# Side-chain recognition in a minibinder for an IclR family regulator

The target is an IclR family transcriptional regulator from Pseudomonadota.

Target sequence: MEHDQTPTADDSTPAGSAILRAMRVMEAIASTEVPPQLADICKTVGLPKPTVFRILATLEAAGLVGREPGSKRYHCGRRLSALAGNVLLNSPTRAARHAILEELVEHTGETCNLTIPNGNAVIYLDRVETAWPLRIALGAGSSVPLHASASGKLFLAHMPKRSRERFIRQSPLVRHTRKTLTDAGALAAELDRVRDQGYATDDEEYLAGICCLAVPVHDPDGRVIAALAMHAPVPRLPLTDAMQFLPAMQLAAEAMAQTIDWSAT

Starting binder sequence: MIEQVEEMMRTFEYFREILERGDDEILDEALSSYEFDPDAFPGRDPEDRELMQEVARLFERAMRTSDRSTRKELFENMYEILELLM

A model of the two together, with the target as the first chain:
Amino acid sequence: MEHDQTPTADDSTPAGSAILRAMRVMEAIASTEVPPQLADICKTVGLPKPTVFRILATLEAAGLVGREPGSKRYHCGRRLSALAGNVLLNSPTRAARHAILEELVEHTGETCNLTIPNGNAVIYLDRVETAWPLRIALGAGSSVPLHASASGKLFLAHMPKRSRERFIRQSPLVRHTRKTLTDAGALAAELDRVRDQGYATDDEEYLAGICCLAVPVHDPDGRVIAALAMHAPVPRLPLTDAMQFLPAMQLAAEAMAQTIDWSAT
Amino acid sequence: MIEQVEEMMRTFEYFREILERGDDEILDEALSSYEFDPDAFPGRDPEDRELMQEVARLFERAMRTSDRSTRKELFENMYEILELLM
Repeated sequence: MEHDQTPTADDSTPAGSAILRAMRVMEAIASTEVPPQLADICKTVGLPKPTVFRILATLEAAGLVGREPGSKRYHCGRRLSALAGNVLLNSPTRAARHAILEELVEHTGETCNLTIPNGNAVIYLDRVETAWPLRIALGAGSSVPLHASASGKLFLAHMPKRSRERFIRQSPLVRHTRKTLTDAGALAAELDRVRDQGYATDDEEYLAGICCLAVPVHDPDGRVIAALAMHAPVPRLPLTDAMQFLPAMQLAAEAMAQTIDWSAT
Repeated sequence: MIEQVEEMMRTFEYFREILERGDDEILDEALSSYEFDPDAFPGRDPEDRELMQEVARLFERAMRTSDRSTRKELFENMYEILELLM
């Protein structure tokens, strides 16, 4: 039995293989802040529309890319984000990253974590818990709502404007506490403040009795790629008092950025 | 050590306040995010460590029940035991 194949010029080289073409499509989607449409992807990867359309259908079915309902714009899917998180979790710089969190927790006395976005949720890459007997323990891989958590609001505020506005209009803004922002206008205003001030807070918006302070970790191009967050019981450390640690958190986030391998090797 | 006990007492009082407001479901969510490790308490006295273990057991029960009157009693008991550690 022979392989029945209709070769193209691209199939005769490693760059033209089906696997490598799919990789280039995923890279085109992952490398832009504005989610691209089919035409944008075709221009970037240099492939015909029918070819790119079939690749996107396969990647979408596999969870590697996605589209918002009613949208023709493609974004990284949850499976691709999870793969990227696993690469970061197991990177050679993990020990240096963890040491920065340990130092921050020693200084603040409160649990700190590092997260990356994954669709409408976040992935915990690392966490160091406080030594207190009663402590906040959000497990690795836990999902928290974007609109009600400090890290989530930080990621929303730094999404491309069109994507952020769509999230606000289309997502159910589930009430978790009396303080949760459930009005689209109120959330939009909050995200503007987060963007302007360069940090996010959660004052009992997700969990009663718990406050959170989150700062961005930037890539070399200034894009927000992760969040460094501190979580504290309000009776132990009210948010107004937690703000004293903002400079330490910002320095830790800068150090954290230096540990990530940005190499395009 | 006394600072840790005082902080726990303030946290449990805050939970009691949530319960008194009738925010039972909100309290359920908040409690589920906590972990209580009595072994992290830097106890020097076996009796103090035993009292902290009892607080941890009561906390676990408070996490598992949604009955308001049972929870209220559990938080009161936890607070009273913590007072003995002062």

All structures and effects on binding described here are a model's predictions, and none has been measured.

## The flanks of the interface

The first design carries I26L in binder helix 2, where isoleucine rests against target Thr177. Binding under I26L is predicted to improve, and this design becomes the parent sequence. Leucine only grazes target Arg178 and Ala208, but binder Ser33 gains a hydrogen bond to the Ala208 backbone. Leucine generally suits helices better than β-branched isoleucine, so the benefit may lie in how the helix sits.

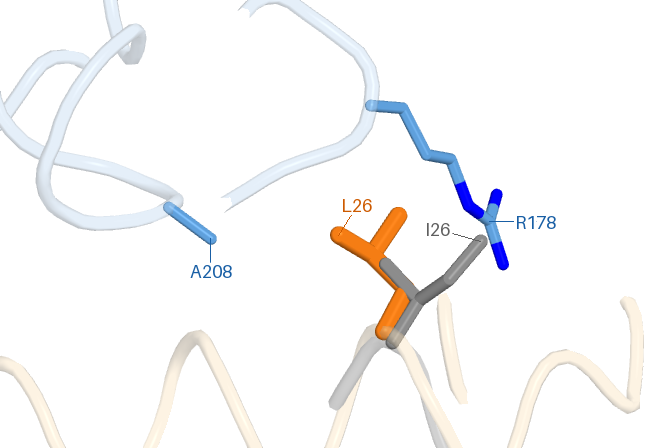
I26L beside target Arg178 and Ala208, with the old binder overlaid on the new pose, the old side chain gray, the new one orange and target residues blue. Each close-up shows one of several predicted models, with close polar atoms joined by dashes; some don't hold up in repeat predictions, and the text doesn't count them.

Q4L and T11H alter helix 1, where Gln4 touches target Trp132 and Thr11 touches target Leu134 and Pro235. The variant shows essentially unchanged predicted binding and is set aside. Leucine adds target Pro133 and histidine adds Pro233 and Arg236, so wider contact alone appears insufficient.

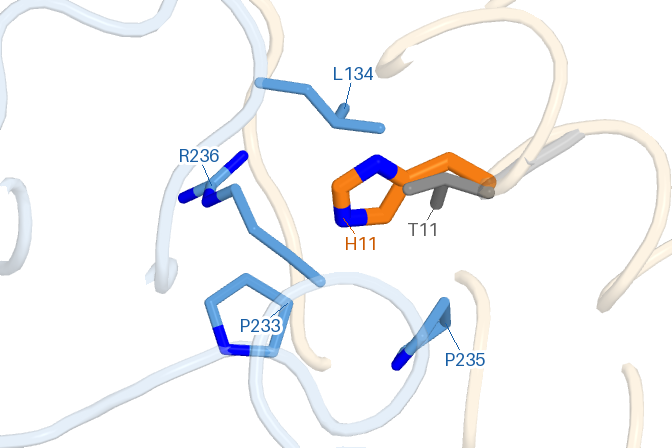
T11H among target Leu134, Pro233, Pro235 and Arg236.

L26M accompanies S33Y, which replaces a serine that bonds to the target backbone at Ala137 and Ala208 and touches Ile210. Together they decrease the binder's computed affinity. Methionine lies against target Ala208, while tyrosine reaches Leu138 and Leu207 but gives up the Ala208 hydrogen bond. That loss may matter, although neither mutation is tested alone.

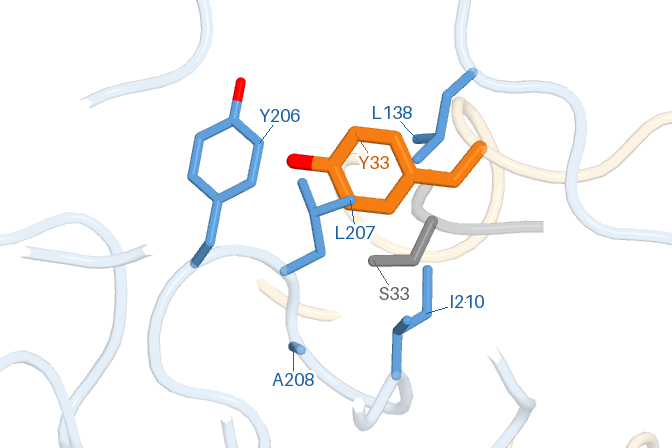
S33Y near target Leu138, Leu207, Ala208 and Ile210.

E7Q changes a helix 1 glutamate lying against target Trp132 and Arg236, and A40I enlarges a loop alanine that skims target residues 131 to 133 and Arg135. Predicted binding is preserved, and the parent sequence stays. Glutamine keeps the same partners and isoleucine settles against target Ala131 and Arg135, apparently to little advantage.

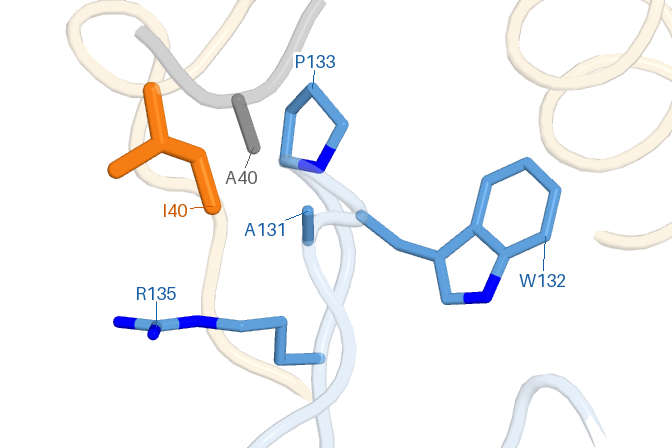
A40I beside target Ala131, Trp132, Pro133 and Arg135.

E7S shortens the same glutamate, while D23Q replaces a loop aspartate that forms a salt bridge with target Arg178. The variant shows about the same modelled binding and is not kept. Serine still meets target Trp132 and Arg236, but glutamine finds no lasting partner, suggesting that the bridge is dispensable.

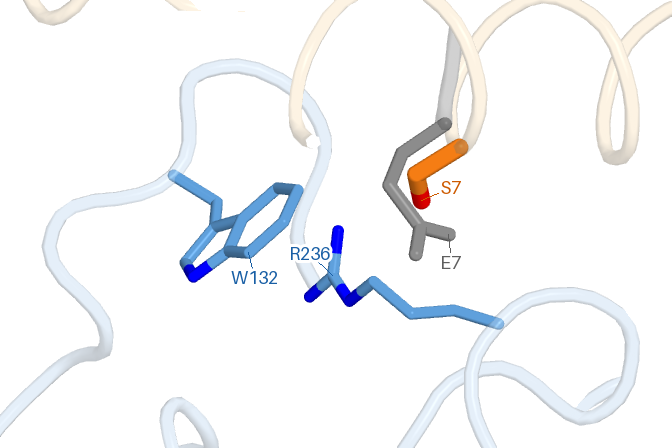
E7S next to target Trp132 and Arg236.

L26V and A40R change two binder residues that touch the target only lightly, near Arg178 and Pro133 respectively. The pair lowers predicted affinity. Valine contacts target Arg178, and arginine forms a salt bridge with target Glu129 and a hydrogen bond to the Thr130 backbone, but lies close to positive Arg135. Charge repulsion, or the return of β-branching to helix 2, could outweigh the new bonds.

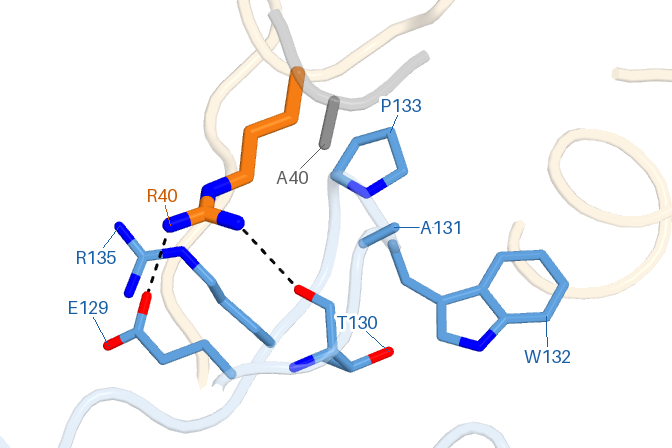
A40R among target Glu129, Thr130, Pro133 and Arg135.

## The aromatic side chains

F36D replaces a phenylalanine in the binder's strand that covers target Pro133 and Leu134. Binding under F36D is predicted to be impaired. Aspartate hardly reaches either residue, and a small, charged group is probably a poor cover for this nonpolar patch.

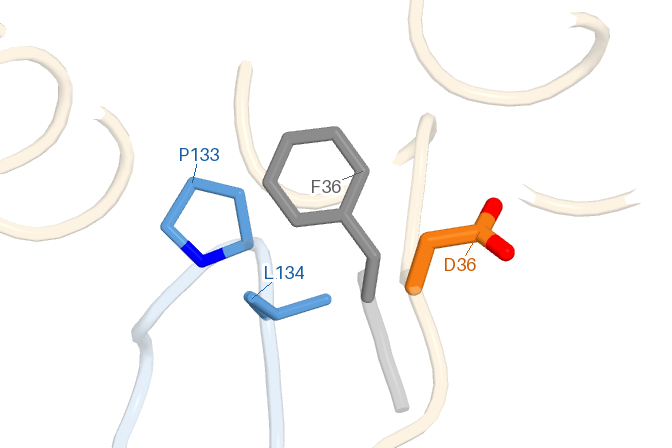
F36D opposite target Pro133 and Leu134.

Y14K replaces the helix 1 tyrosine that lies against target Gly209 and Pro235. The variant shows greatly reduced predicted binding. The model cannot place the binder reliably, so the new contacts are unknown. A flat ring plausibly fits against glycine and proline in a way that a flexible, charged chain cannot.

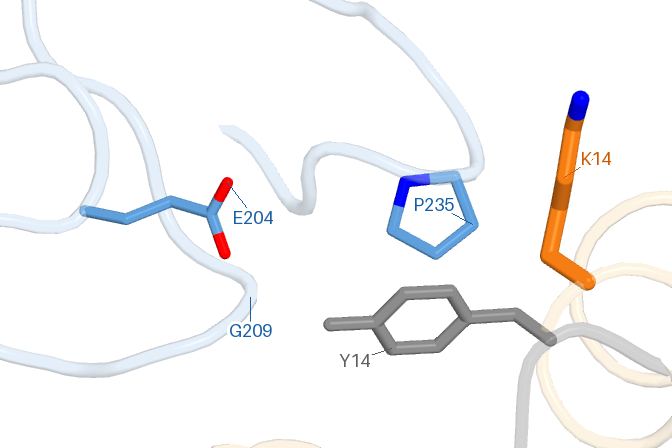
Y14K with target Glu204, Gly209 and Pro235.

Y14R changes that tyrosine again, together with F36W at the ring covering target Pro133 and Leu134. The combination sharply decreases computed affinity. Again no dependable binding geometry emerges. Losing Tyr14 could be explanation enough, leaving the effect of tryptophan unresolved.

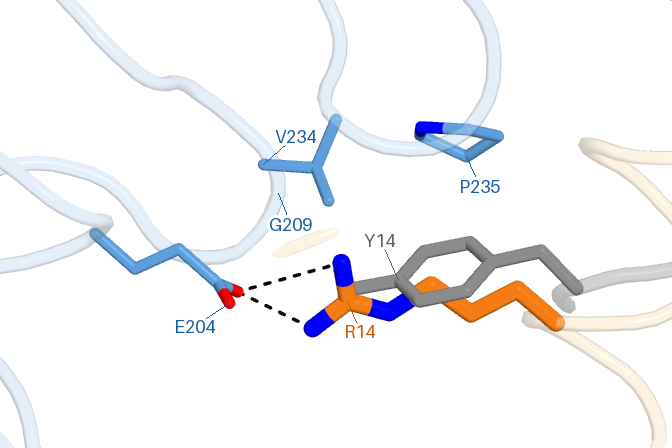
Y14R with target Glu204, Gly209, Val234 and Pro235.

## Helix 1 and the approach to the strand

E7D shortens the glutamate beside target Trp132 and Arg236, and S33N replaces the serine bonded to target Ala137 and Ala208. Predicted binding is greatly improved, and this design becomes the parent sequence. Aspartate forms a salt bridge with Arg236, while asparagine keeps both hydrogen bonds and adds contact with target Leu207. The shorter acid may position its charge better, and the amide may fill more space without sacrificing polar bonds, but the credit cannot be divided.

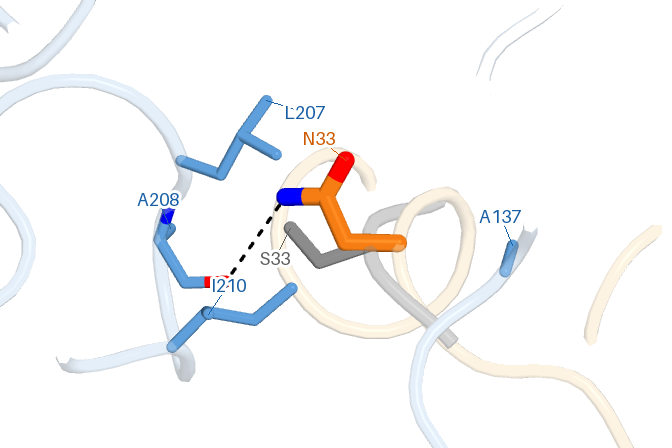
S33N among target Ala137, Leu207, Ala208 and Ile210.

Y14R, at the tyrosine against target Gly209 and Pro235, now accompanies Y34F. Binder Tyr34 touches target Leu134 and Pro233 and hydrogen-bonds to the Gly209 backbone. The variant shows much weaker predicted binding. Arginine bonds to the target backbone at Pro235 and Arg236 and pairs with Asp241, but binder Asp7 loses its salt bridge. Phenylalanine keeps the nonpolar contacts without the hydrogen bond. The result fits a need for the ring at position 14, though the missing hydroxyl may contribute.

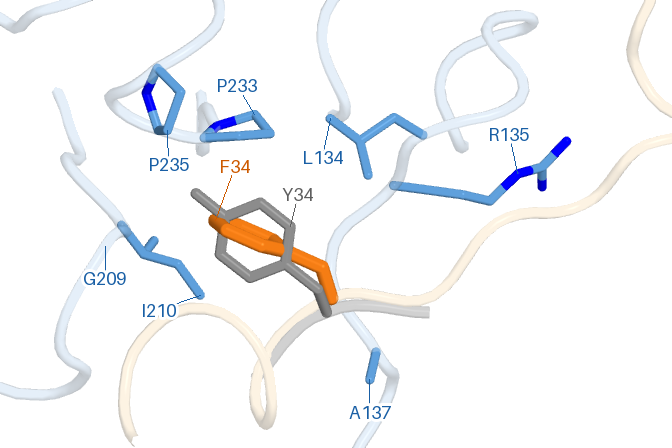
Y34F near target Leu134, Gly209, Pro233 and Pro235.

N33K replaces the asparagine bonded to target Ala208, and E35Q neutralizes a strand glutamate that pairs with target Arg135 but sits near acidic Glu129. These mutations markedly decrease expected affinity. Backbone pairing with target Ala137 and Arg135 survives, while the Ala208 hydrogen bond and the Arg135 salt bridge of position 35 disappear. As with tyrosine, a long side chain at position 33 forfeits the Ala208 bond, making lysine a plausible but unproven cause.

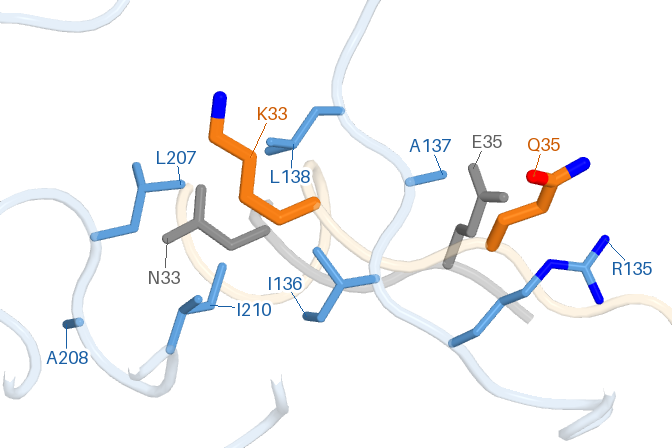
N33K and E35Q near target Arg135, Ala137, Leu207, Ala208 and Ile210.

E3P changes a glutamate that brushes target Trp132 at the start of helix 1, and A30V enlarges a helix 2 alanine touching target Ala208. Binding is predicted to improve, and both mutations enter the parent sequence. Proline rests against Trp132, and valine extends to target Gly209. Proline is well tolerated in a helix's first turn, and either mutation could help by adding a compact nonpolar contact.

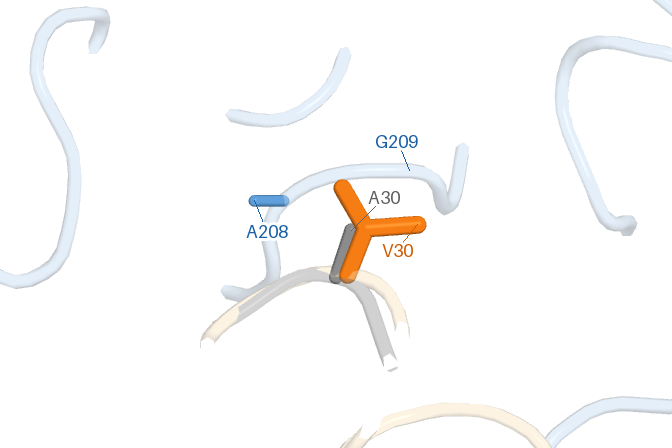
A30V against target Ala208 and Gly209.

## Charged positions and the surface around target Leu134

M1L changes the binder's first residue, which has no consistent target contact, and L26K replaces the leucine grazing target Arg178 and Ala208. The variant shows little change in predicted binding and is set aside. Leu1 remains unengaged, while lysine forms a salt bridge with target Glu204. The cost of stripping water from the charges may cancel their attraction.

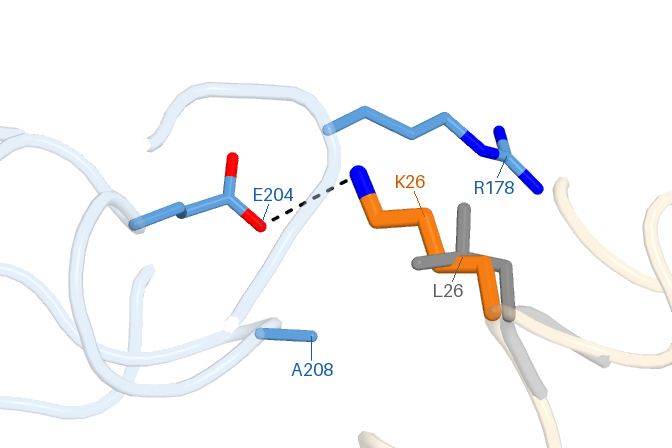
L26K near target Arg178, Glu204 and Ala208.

E35V and D37Y replace two binder acids. Glu35 lies against target Arg135 and Ala137, and Asp37 forms a salt bridge with Arg135. The mutations do not appreciably alter computed affinity, and the parent sequence stays. Both new side chains touch Arg135, and the backbone hydrogen bonds to target Arg135 and Pro133 persist. This stretch seems to depend more on backbone pairing than on charge.

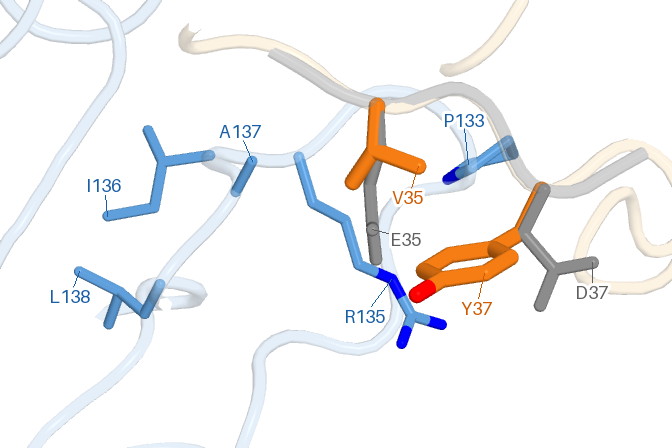
E35V and D37Y along target Pro133, Arg135 and Ala137.

M8R replaces a helix 1 methionine that contacts target Leu134. Predicted binding under M8R is severely impaired. Arginine only skims target Trp132 and Pro133, while binder Pro3 loses Trp132 and binder Asp7 loses its salt bridge. A charge probably cannot be accommodated beside the leucine, which may unsettle this end of the helix.

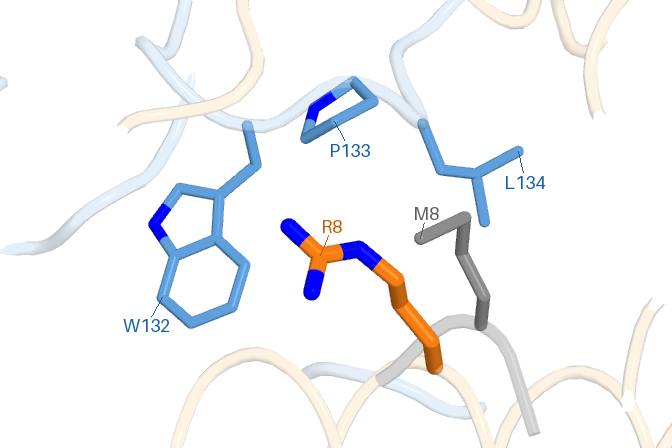
M8R near target Trp132, Pro133 and Leu134.

D23N neutralizes the aspartate paired with target Arg178, and E35L replaces the glutamate against target Arg135 and Ala137. The variant shows essentially unchanged modelled binding and is not kept. Asparagine makes only a glancing contact with Arg178, while leucine retains the backbone bond to Arg135 and the Ala137 contact. Both charges again appear dispensable.

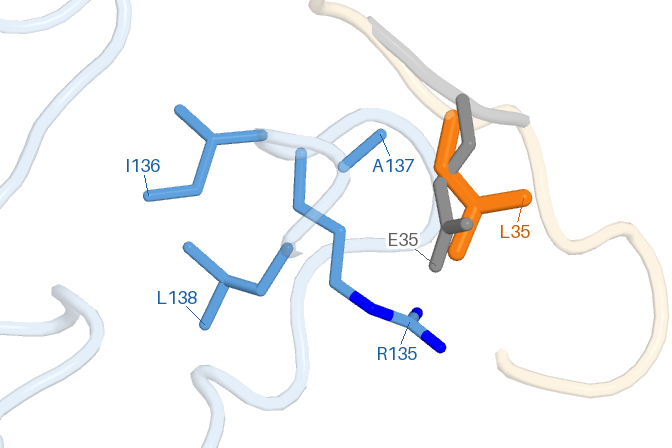
E35L beside target Arg135, Ile136, Ala137 and Leu138.

## The interface as a whole

The best design combines E3P, E7D, I26L, A30V and S33N. Its interface is modelled with confidence, and it is predicted to bind far better than the starting binder.

Final binder sequence: MIPQVEDMMRTFEYFREILERGDDELLDEVLSNYEFDPDAFPGRDPEDRELMQEVARLFERAMRTSDRSTRKELFENMYEILELLM

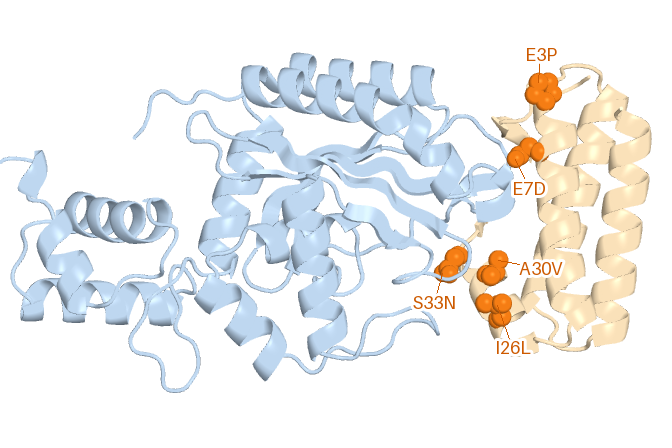
The final complex, with the target pale blue, the binder pale orange and side chains that differ from the start as orange spheres.

The predictions favor a binder whose backbone at positions 33, 35 and 37 pairs with target Ala137, Arg135 and Pro133, supported by nonpolar side chains. Binder Met8 and Phe36 cover target Leu134, Tyr14 lies against target Pro235, and Tyr34 contacts target Pro233 and bonds to Gly209. Single mutations give the clearest support to Met8, Tyr14 and Phe36.

Around this core, the predictions favor leucine at binder position 26 and two pairs assessed only jointly: Asp7 for target Arg236 with Asn33 for the target Ala208 backbone, and Pro3 for target Trp132 with Val30 for target Ala208 and Gly209. Binder positions 23, 35 and 37 tolerate loss of charge. The changes to avoid are positive charges at 8 and 14, aspartate at 36 and, less certainly, long side chains at 33. Extra salt bridges at the periphery bring no evident gain in predicted binding.